# Mutations in a minibinder against a Burkholderiales DUF1311 domain-containing protein

The target was a DUF1311 domain-containing protein from Burkholderiales.

Target sequence: MRISITLALLGLMASSAQALPSDIKVLAQFDLGYAKCETRFAHMRGKRDEAYLALWKVKPDAKKRAELASVRKGAKYQQERQLAQKAMGNDTSPEMEEKLNRQCQATWAETQANRPQLKR

Starting binder sequence: METEEERERKERAKEILRGLIEEFKRAKKEGRSKKELKRILEEMEDTAFNAGMFILASFLLFLRGFLNPGSPEFVKEASDLVEAVEELIA

Modelled complex:
């Protein structure tokens, strides 16, 4: 009760440090999907890092953007992206287009709600 | 900052999503059709959207809506997506 509980809690909280989602496959899958919003909504272009980090509830900053950029340069990312792209079809139905447009806009709203704090 | 009501709604949705993840894993293990696997992903997407988890719902839509059941990569990509969702809601 007296000492051990506090040390255990601090240890767990310190170890995570807002770990960047490191699953290369997840990033590749997300990037392919987000690109569909970028072609449809100009204000979403160039904001994939912000949206990806918002998915994980992580505040964007220059270090995290650089880490994601580094992952995307790797051969493993390119391989996973190609595999995901091969699995994709071409559903162009009006129903799918309407759904995509609605969910892109909702995604953007959530991304903006996750913007970084101004104080630093 | 989430309200208490928003937090509770999302926690209920996460419980539903965990059930759907288990259903997906079971359907895959039993060799159920790719059409049925895709339908489970659709239920996950709807569950996330109705709870206000919009980026998660869109992530599910991006792959579920565009995954080709005829593709040899379908089951692997769908499984990887489900594992990602499981991690996201942990």
């Amino acid at each position: 009760m007296r000492i051990s509980i506090t040390l255990a809690l601090l240890g767990l909280m310190a170890s995570s440090a807002q770990a960047l989602p490191s699953d290369i496959k997840v990033l590749a899958q997300f990037d392919l999907g987000y690109a569909k919003c970028e072609t449809r909504f100009a204000h979403m272009r160039g904001k994939r890092d912000e949206a990806y980090l918002a998915l994980w509830k992580v505040k964007p900053d220059a270090k995290k953007r650089a880490e994601l950029a580094s992952v995307r340069k790797g051969a493993k990312y390119q391989q996973e992206r190609q595999l995901a792209q091969k699995a994709m079809g071409n559903d162009t139905s009006p129903e799918m287009e309407e759904k995509l447009n609605r969910q892109c806009q909702a995604t953007w709203a959530e991304t903006q709600a996750n913007r970084p704090q101004l104080k630093r | 900052m989430e309200t208490e009501e928003e937090r509770e709604r999302k926690e209920r949705a996460k419980e539903i999503l965990r059930g759907l993840i288990e259903e997906f894993k079971r359907a895959k293990k039993e060799g159920r059709s790719k059409k049925e696997l895709k339908r489970i992903l659709e239920e996950m997407e709807d569950t996330a959207f109705n709870a206000g988890m919009f980026i998660l719902a869109s992530f599910l839509l991006f792959l579920r809506g565009f995954l080709n059941p005829g593709s040899p990569e379908f089951v692997k990509e769908a499984s990887d997506l489900v594992e990602a969702v499981e991690e996201l809601i942990a």

All structures and effects described here were computed predictions, and none was verified by experiment.

## Leu61Glu

The mutation Leu61Glu, in helix 3 of the binder, was predicted to weaken binding greatly relative to the starting design. Leu61 had rested against target residues Met96, Lys99, Leu100 and Gln103, whereas the glutamate variant could not be placed on the target with confidence. Burying a carboxylate in this largely nonpolar patch probably cost more than any attraction to Lys99 could repay.

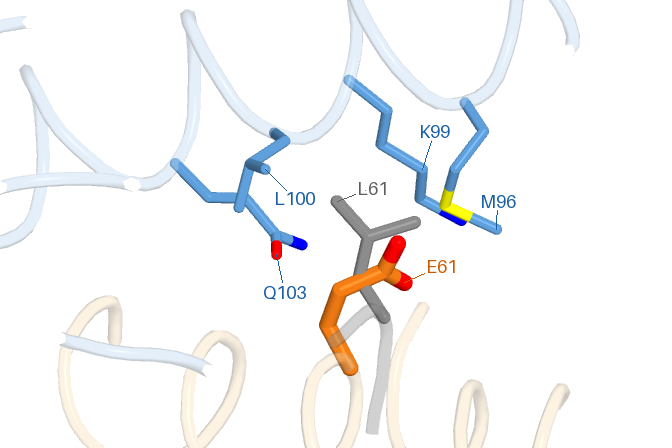
Leu61Glu beside target Met96, Lys99, Leu100 and Gln103, with the old side chain in gray, the new one in orange and target residues in blue. Dashes in these pictures mark polar contacts in a single prediction; only those that persist from model to model count as bonds in the text.

## Ser71Gln

The Ser71Gln variant ranked lower than the starting design, which remained the running best. In the binder loop between helices 3 and 4, both serine and glutamine touched target Ala87. The longer side chain gained no new partner, and the contacts did not explain the decline.

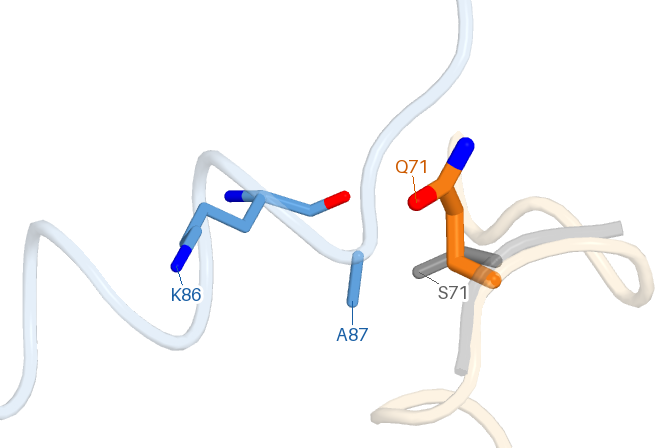
Ser71Gln near target Lys86 and Ala87.

## Gly65Pro

Gly65Pro, in helix 3, was predicted to weaken binding sharply. Binder Gly65 had only grazed target Asp91 and Met96, yet no reliable binding arrangement emerged with proline. Proline lacks the backbone amide hydrogen needed within a helix, so it may have distorted the segment carrying binder Leu61, Phe62 and Phe66.

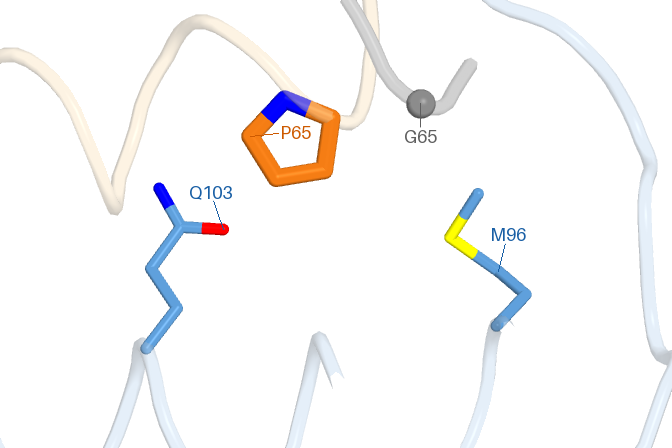
Gly65Pro with target Met96 and Gln103.

## Ala57Ser and Arg64Met

Together, the helix 3 mutations Ala57Ser and Arg64Met ranked lower than the running best. Ala57 had already hydrogen-bonded to target Gln103 through its backbone, and serine bonded to the same partner. Methionine removed the positive charge that Arg64 had held near target Lys99, but found no stable contact of its own. Binder Phe66 also lost its packing against target Met96. Any benefit from relieving charge repulsion was apparently outweighed, although the effects of the two mutations could not be separated.

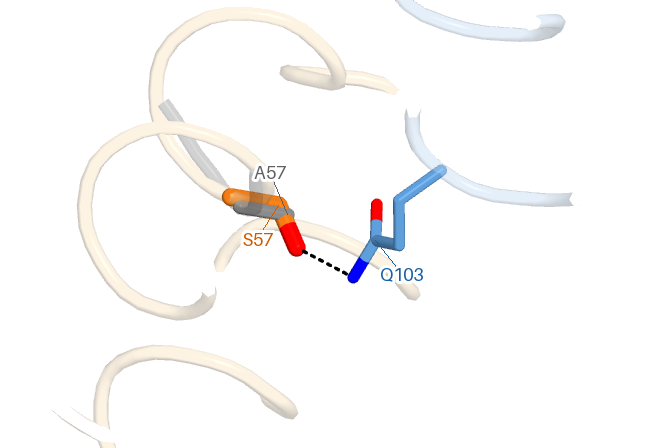
Ala57Ser next to target Gln103.

## Ser71Asp and Ala84Pro

Weaker binding was predicted for the variant combining Ser71Asp in the loop with Ala84Pro in helix 4. Aspartate gave up the serine's contact with target Ala87, while proline still lay against target Val26, as alanine had. Elsewhere, the backbone hydrogen bond between binder Asn68 and target Ala87 disappeared, binder Phe66 left target Met96, and binder Lys76 no longer sat near the like charge of target Lys25. A disturbed loop, a helix strained by proline, or both could have been responsible.

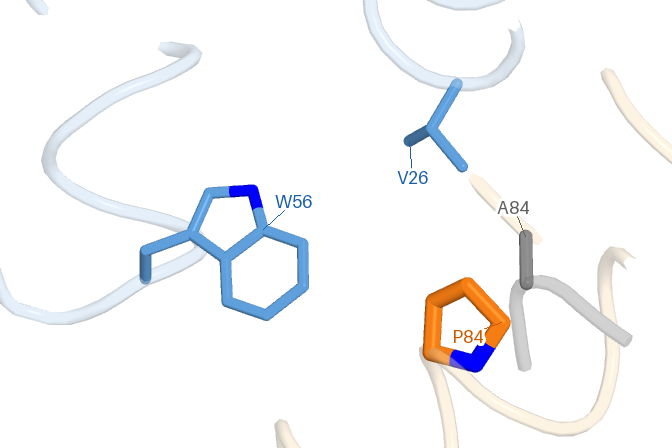
Ala84Pro with target Val26 and Trp56.

## Phe62Trp and Leu88Ala

Phe62Trp in helix 3, paired with Leu88Ala in helix 4, was predicted to strengthen binding. Phe62 had contacted target Gly33, Tyr34, Cys37 and Leu100; tryptophan exchanged Leu100 for target Phe30 and kept the others. Glycine leaves a shallow hollow on a helix surface, and the broader indole ring may have covered the one at Gly33 more fully.

Shortening binder Leu88 to alanine preserved contact with target Trp56 but gave up target Leu55. The salt bridge from binder Glu77 to target Lys25 was also lost. Neither mutation was tested alone, so the gain belonged to the pair, and both were carried forward in the new running best.

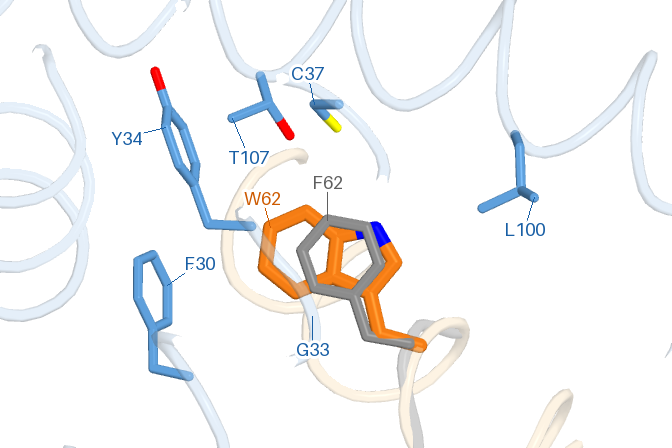
Phe62Trp among target Phe30, Gly33, Tyr34, Cys37, Leu100 and Thr107.

## Phe24Val

Adding Phe24Val in helix 1 produced a variant that ranked higher and became the running best. Neither side chain at this position made a lasting contact with the target, but the interface changed elsewhere. Binder Glu77 recovered its salt bridge with target Lys25, and the backbone of binder Ala88 gained a hydrogen bond to target Lys57. In exchange, target Gln29 lost its packing with binder Phe59 and its hydrogen bond with binder Glu77, and the backbone bond between binder Phe66 and target Gly89 disappeared. The smaller residue may have acted indirectly, by altering how the binder's helices settled together.

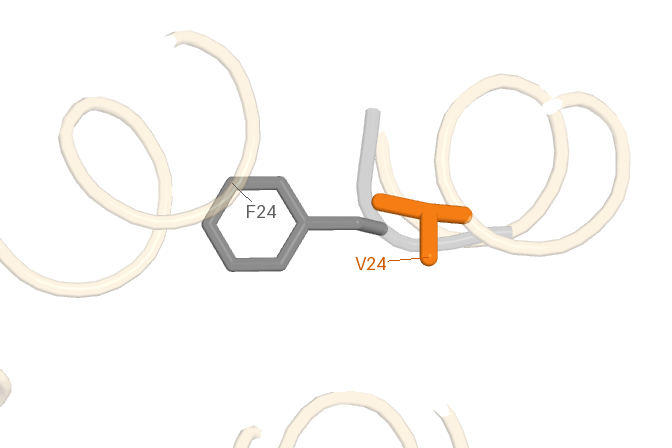
Phe24Val in the binder, with no target residue close enough to be drawn.

## Phe54His and Leu61Ser

With Phe54His and Leu61Ser in helix 3, the design ranked far lower than the running best. Histidine retained the phenylalanine's contact with target Ala106 and its backbone hydrogen bond to target Glu110. Serine formed a hydrogen bond to target Gln103 in place of the leucine's packing against target Met96, Lys99 and Gln103. Gln103 also lost its contact with binder Phe49 and its bond to the backbone of binder Ala57. Loss of nonpolar surface at position 61 was a plausible cause, consistent with Leu61Glu, but the histidine may also have contributed.

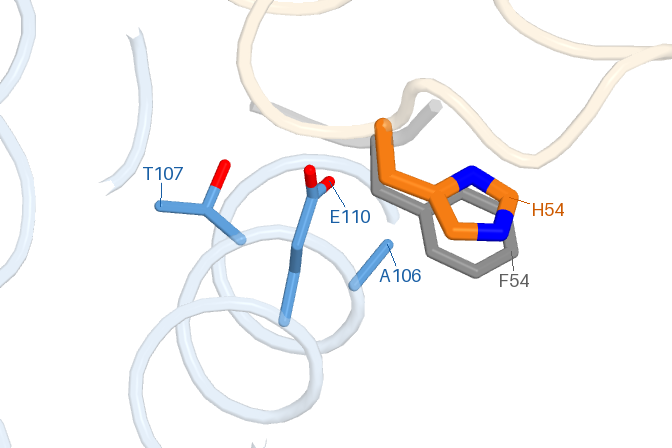
Phe54His beside target Ala106, Thr107 and Glu110.

## Trp62Tyr and Ala90Trp

Trp62Tyr in helix 3 and Ala90Trp at the binder's C-terminus were together predicted to weaken binding substantially. Tyrosine kept the tryptophan's contacts with target Phe30, Gly33 and Tyr34 and added Cys37, while position 90 had no steady partner before or after. Binder Glu45 gained a hydrogen bond to target Gln103, and binder Ile55 lost contact with target Phe30. These modest changes did not readily explain so large a decline. The smaller ring and polar hydroxyl may have suited the site poorly, although an effect of the terminal tryptophan could not be excluded.

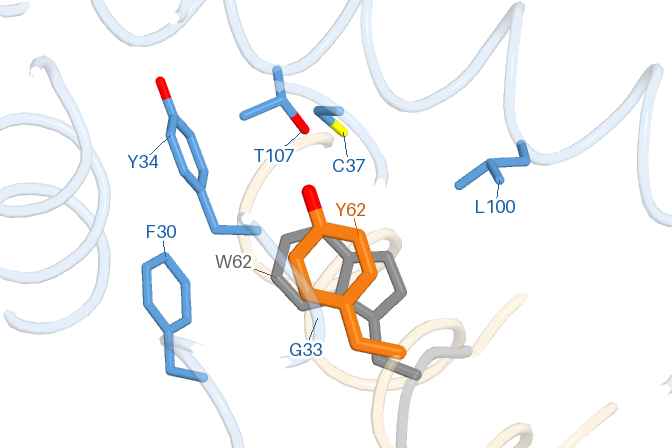
Trp62Tyr among target Phe30, Gly33, Tyr34, Cys37, Leu100 and Thr107.

## Phe59Val

The single mutation Phe59Val ranked far lower. From helix 3, Phe59 had reached a hydrophobic patch formed by target Val26, Phe30 and Leu55; with valine, the binder's placement became uncertain. Valine is also nonpolar, but it was probably too short to fill this space, and its branching near the backbone is less favorable in a helix.

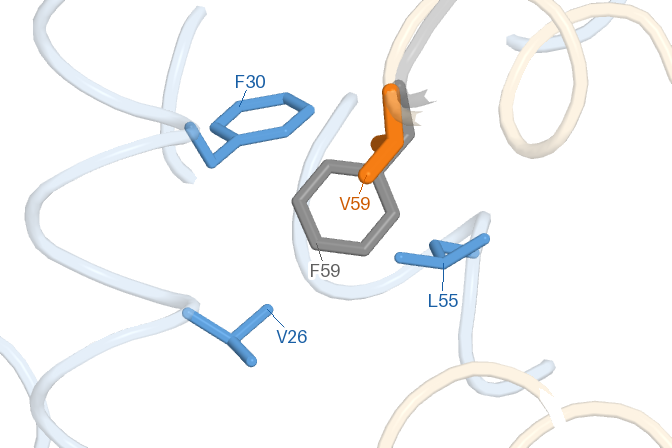
Phe59Val with target Val26, Phe30 and Leu55.

## Lys14Tyr

Lys14Tyr, in helix 1, was predicted to weaken binding. The binder's lysine had been close to the like charge of target Lys57, which tyrosine only brushed. Backbone hydrogen bonds appeared from binder Phe54 to target Thr107 and from binder Ala90 to target Lys57, while binder Ile55 lost contact with target Ala54. That lost packing may have mattered, but the contacts gave no clear explanation. As in the variant containing Arg64Met, removing an apparent repulsion did not improve the design.

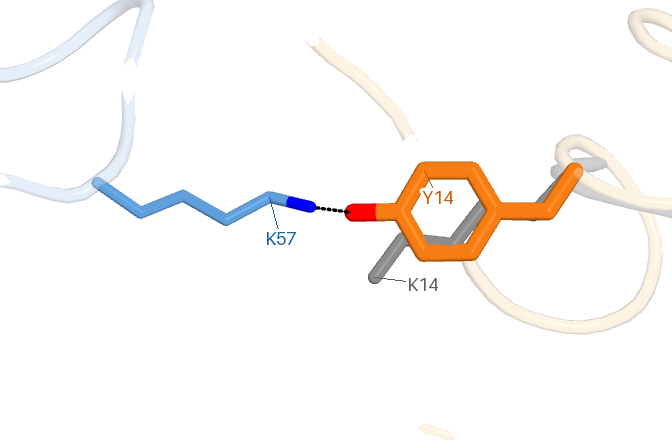
Lys14Tyr near target Lys57.

## Phe66Tyr

Phe66Tyr, at the end of helix 3, left predicted binding essentially unchanged and was not carried forward. In the running best, Phe66 lay against target Gln29, Leu32 and Met88. Tyrosine contacted target Lys36 and Met88 and made a backbone-to-backbone hydrogen bond with target Gly89. The site appeared to accommodate either aromatic ring, with no net advantage from the hydroxyl.

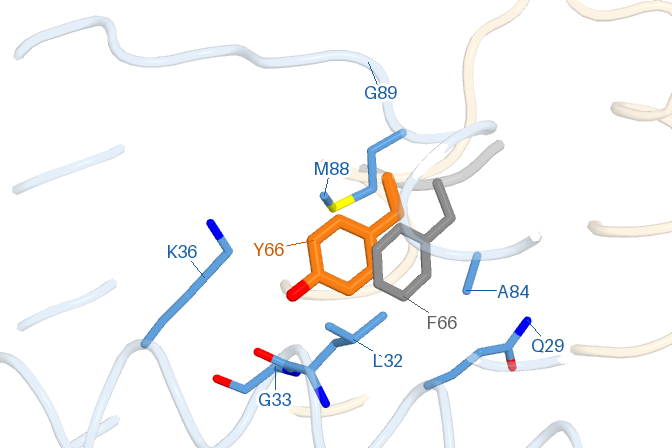
Phe66Tyr among target residues including Gln29, Leu32, Lys36, Met88 and Gly89.

## Trp62Phe and Phe66Glu

Combining the reversion Trp62Phe with Phe66Glu gave a variant that ranked much lower. Phe62 contacted target Gly33, Tyr34, Cys37 and Leu100, as it had at the start, and lacked the tryptophan's contact with target Phe30. Glu66 touched target Lys36 and Met88 and bonded to the backbone of target Gly89. Binder Glu45 gained a hydrogen bond to target Gln103, and binder Ala84 met target Val26. However, binder Ile55 left target Phe30, and binder Ala57 and Gly65 lost backbone bonds to target Gln103 and Gly89, respectively.

Glu66 had the same partners as the tolerated Tyr66, but shared partners need not mean equivalent chemistry. The decline could have reflected a carboxylate replacing a ring beside target Met88, the smaller ring at binder position 62, or both.

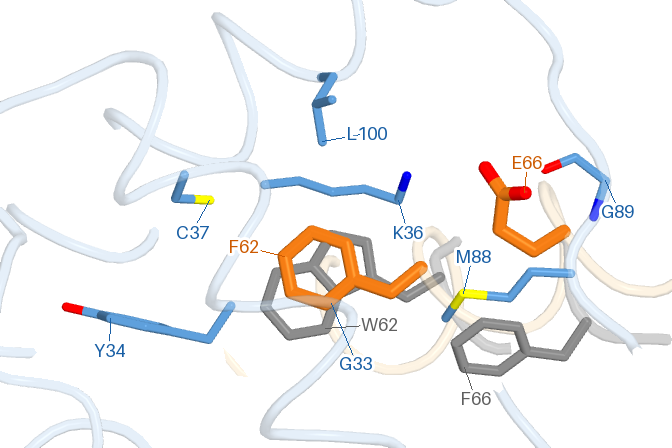
Phe66Glu and Trp62Phe with target Gly33, Tyr34, Lys36, Cys37, Met88, Gly89 and Leu100.

## Lys25Arg and Lys34Pro

The binder mutations Lys25Arg in helix 1 and Lys34Pro in helix 2 were jointly predicted to strengthen binding, and both entered the running best. Neither position engaged the target steadily before or after, but binder Leu61 regained contact with target Leu100. The benefit was presumably indirect, perhaps a small adjustment of the helices supporting the binding face, and could not be assigned to either mutation alone.

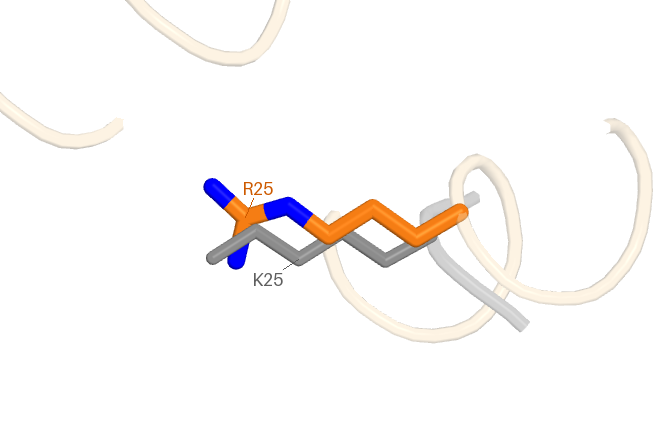
Lys25Arg in the binder, with no target residue near enough to be shown.

## Leu61Phe

Leu61Phe ranked lower than the new running best. Phenylalanine reached the same target residues as leucine: Met96, Lys99, Leu100 and Gln103. Target Gln103 gained a hydrogen bond with binder Glu45 but lost the one with the backbone of binder Ala57. The decline was smaller than in the variants with glutamate or serine here, which suggested that the site favored a nonpolar residue and fitted leucine's shape better than a bulky, flat ring.

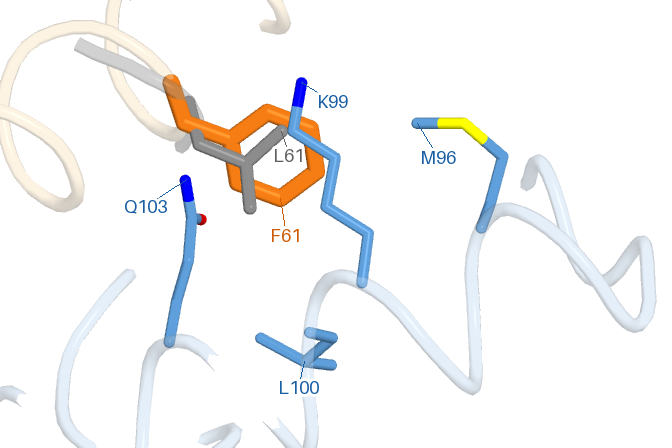
Leu61Phe beside target Met96, Lys99, Leu100 and Gln103.

## Phe54Trp and Ala84Met

Much weaker binding was predicted when Phe54Trp in helix 3 accompanied Ala84Met in helix 4. Tryptophan kept the contact with target Ala106 and the backbone bond to target Glu110, and also leaned against Glu110. Methionine pressed against target Val26 and Trp56, which alanine had scarcely reached, and binder Lys14 was no longer near target Lys57. These seemingly favorable changes did not account for the result; one or both larger side chains may have crowded the interface.

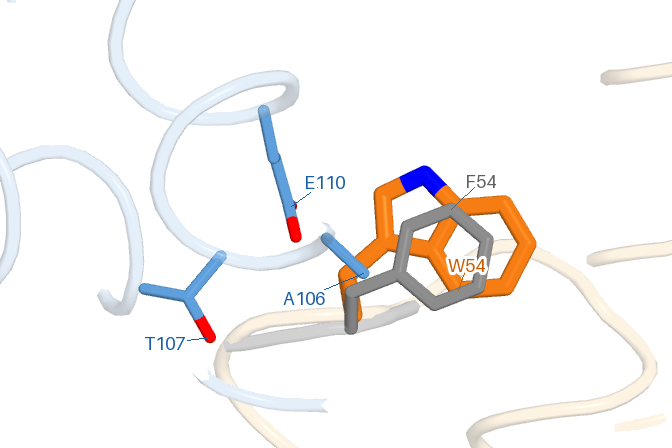
Phe54Trp with target Ala106, Thr107 and Glu110.

## Glu45Val and Phe54His

The variant with Glu45Val in helix 2 and Phe54His in helix 3 ranked far lower. Valine abolished the salt bridge to target Lys99 and made no steady contact in its place. Histidine only skimmed target Glu110, without the earlier backbone bond or the packing against target Ala106. The binder shifted on the target, separating binder Ile55 from target Ala54 and binder Arg64 from target Lys99. Losing anchors on both helices may have allowed this movement. Both variants containing Phe54His fared poorly, but each carried a second interface mutation.

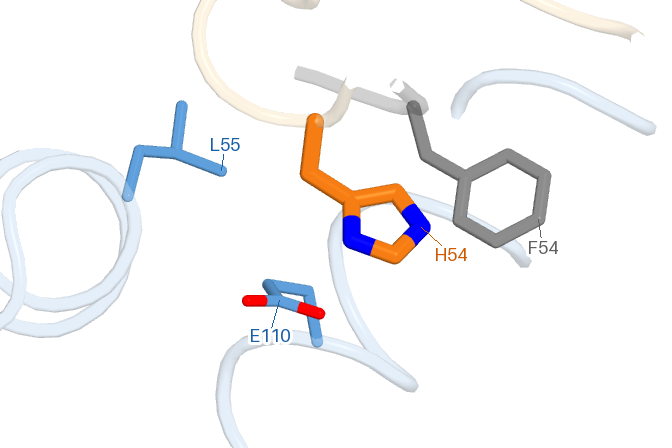
Phe54His near target Leu55 and Glu110, with the old binder superimposed on the new pose.

## The final design and what the predictions favored

The best design overall carried Phe24Val, Lys25Arg, Lys34Pro, Phe62Trp and Leu88Ala. It ranked far higher than the starting design, and its interface was predicted with confidence.

Final binder sequence: METEEERERKERAKEILRGLIEEVRRAKKEGRSPKELKRILEEMEDTAFNAGMFILASFLLWLRGFLNPGSPEFVKEASDLVEAVEEAIA

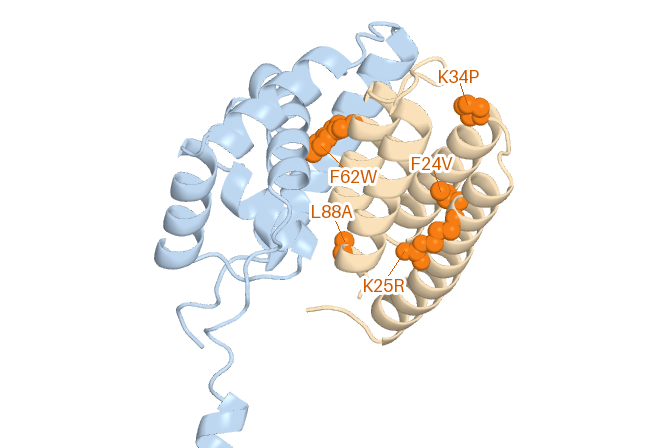
The final complex, with the target in pale blue, the binder in pale orange and side chains that differ from the start as orange spheres.

The predictions favored a binder with a well-fitted hydrophobic face on helix 3. Single mutations gave the clearest support for a large aromatic residue at position 59, against target Val26, Phe30 and Leu55, and for leucine at position 61, against target Met96, Lys99, Leu100 and Gln103. Position 66 accepted phenylalanine or tyrosine beside target Lys36 and Met88. Paired mutations pointed less directly to tryptophan at position 62, over target Phe30, Gly33 and Tyr34, and to phenylalanine at position 54, beside target Ala106. Binder Ile55, which was never varied, extended this face across target Phe30, Ala51, Ala54 and Leu55.

Polar contacts completed the favored interface. Acidic binder residues met target lysines, with Glu45 facing Lys99 and Glu77 and Asp80 facing Lys25. Binder Ser58 hydrogen-bonded to target Gln103 and Thr107, and the backbone at the start of helix 3 bonded to target Glu110. None of these interactions was tested in isolation. Mutations away from the target, in helices 1 and 2, also improved predicted binding.

The predictions argued against charge or polarity at binder position 61, a short side chain at position 59, and proline within helix 3. Less certainly, they disfavored glutamate at position 66, proline at position 84, and added bulk at positions 54 and 84 together. Neither extra contacts nor the removal of a nearby like charge was enough to ensure a higher ranking.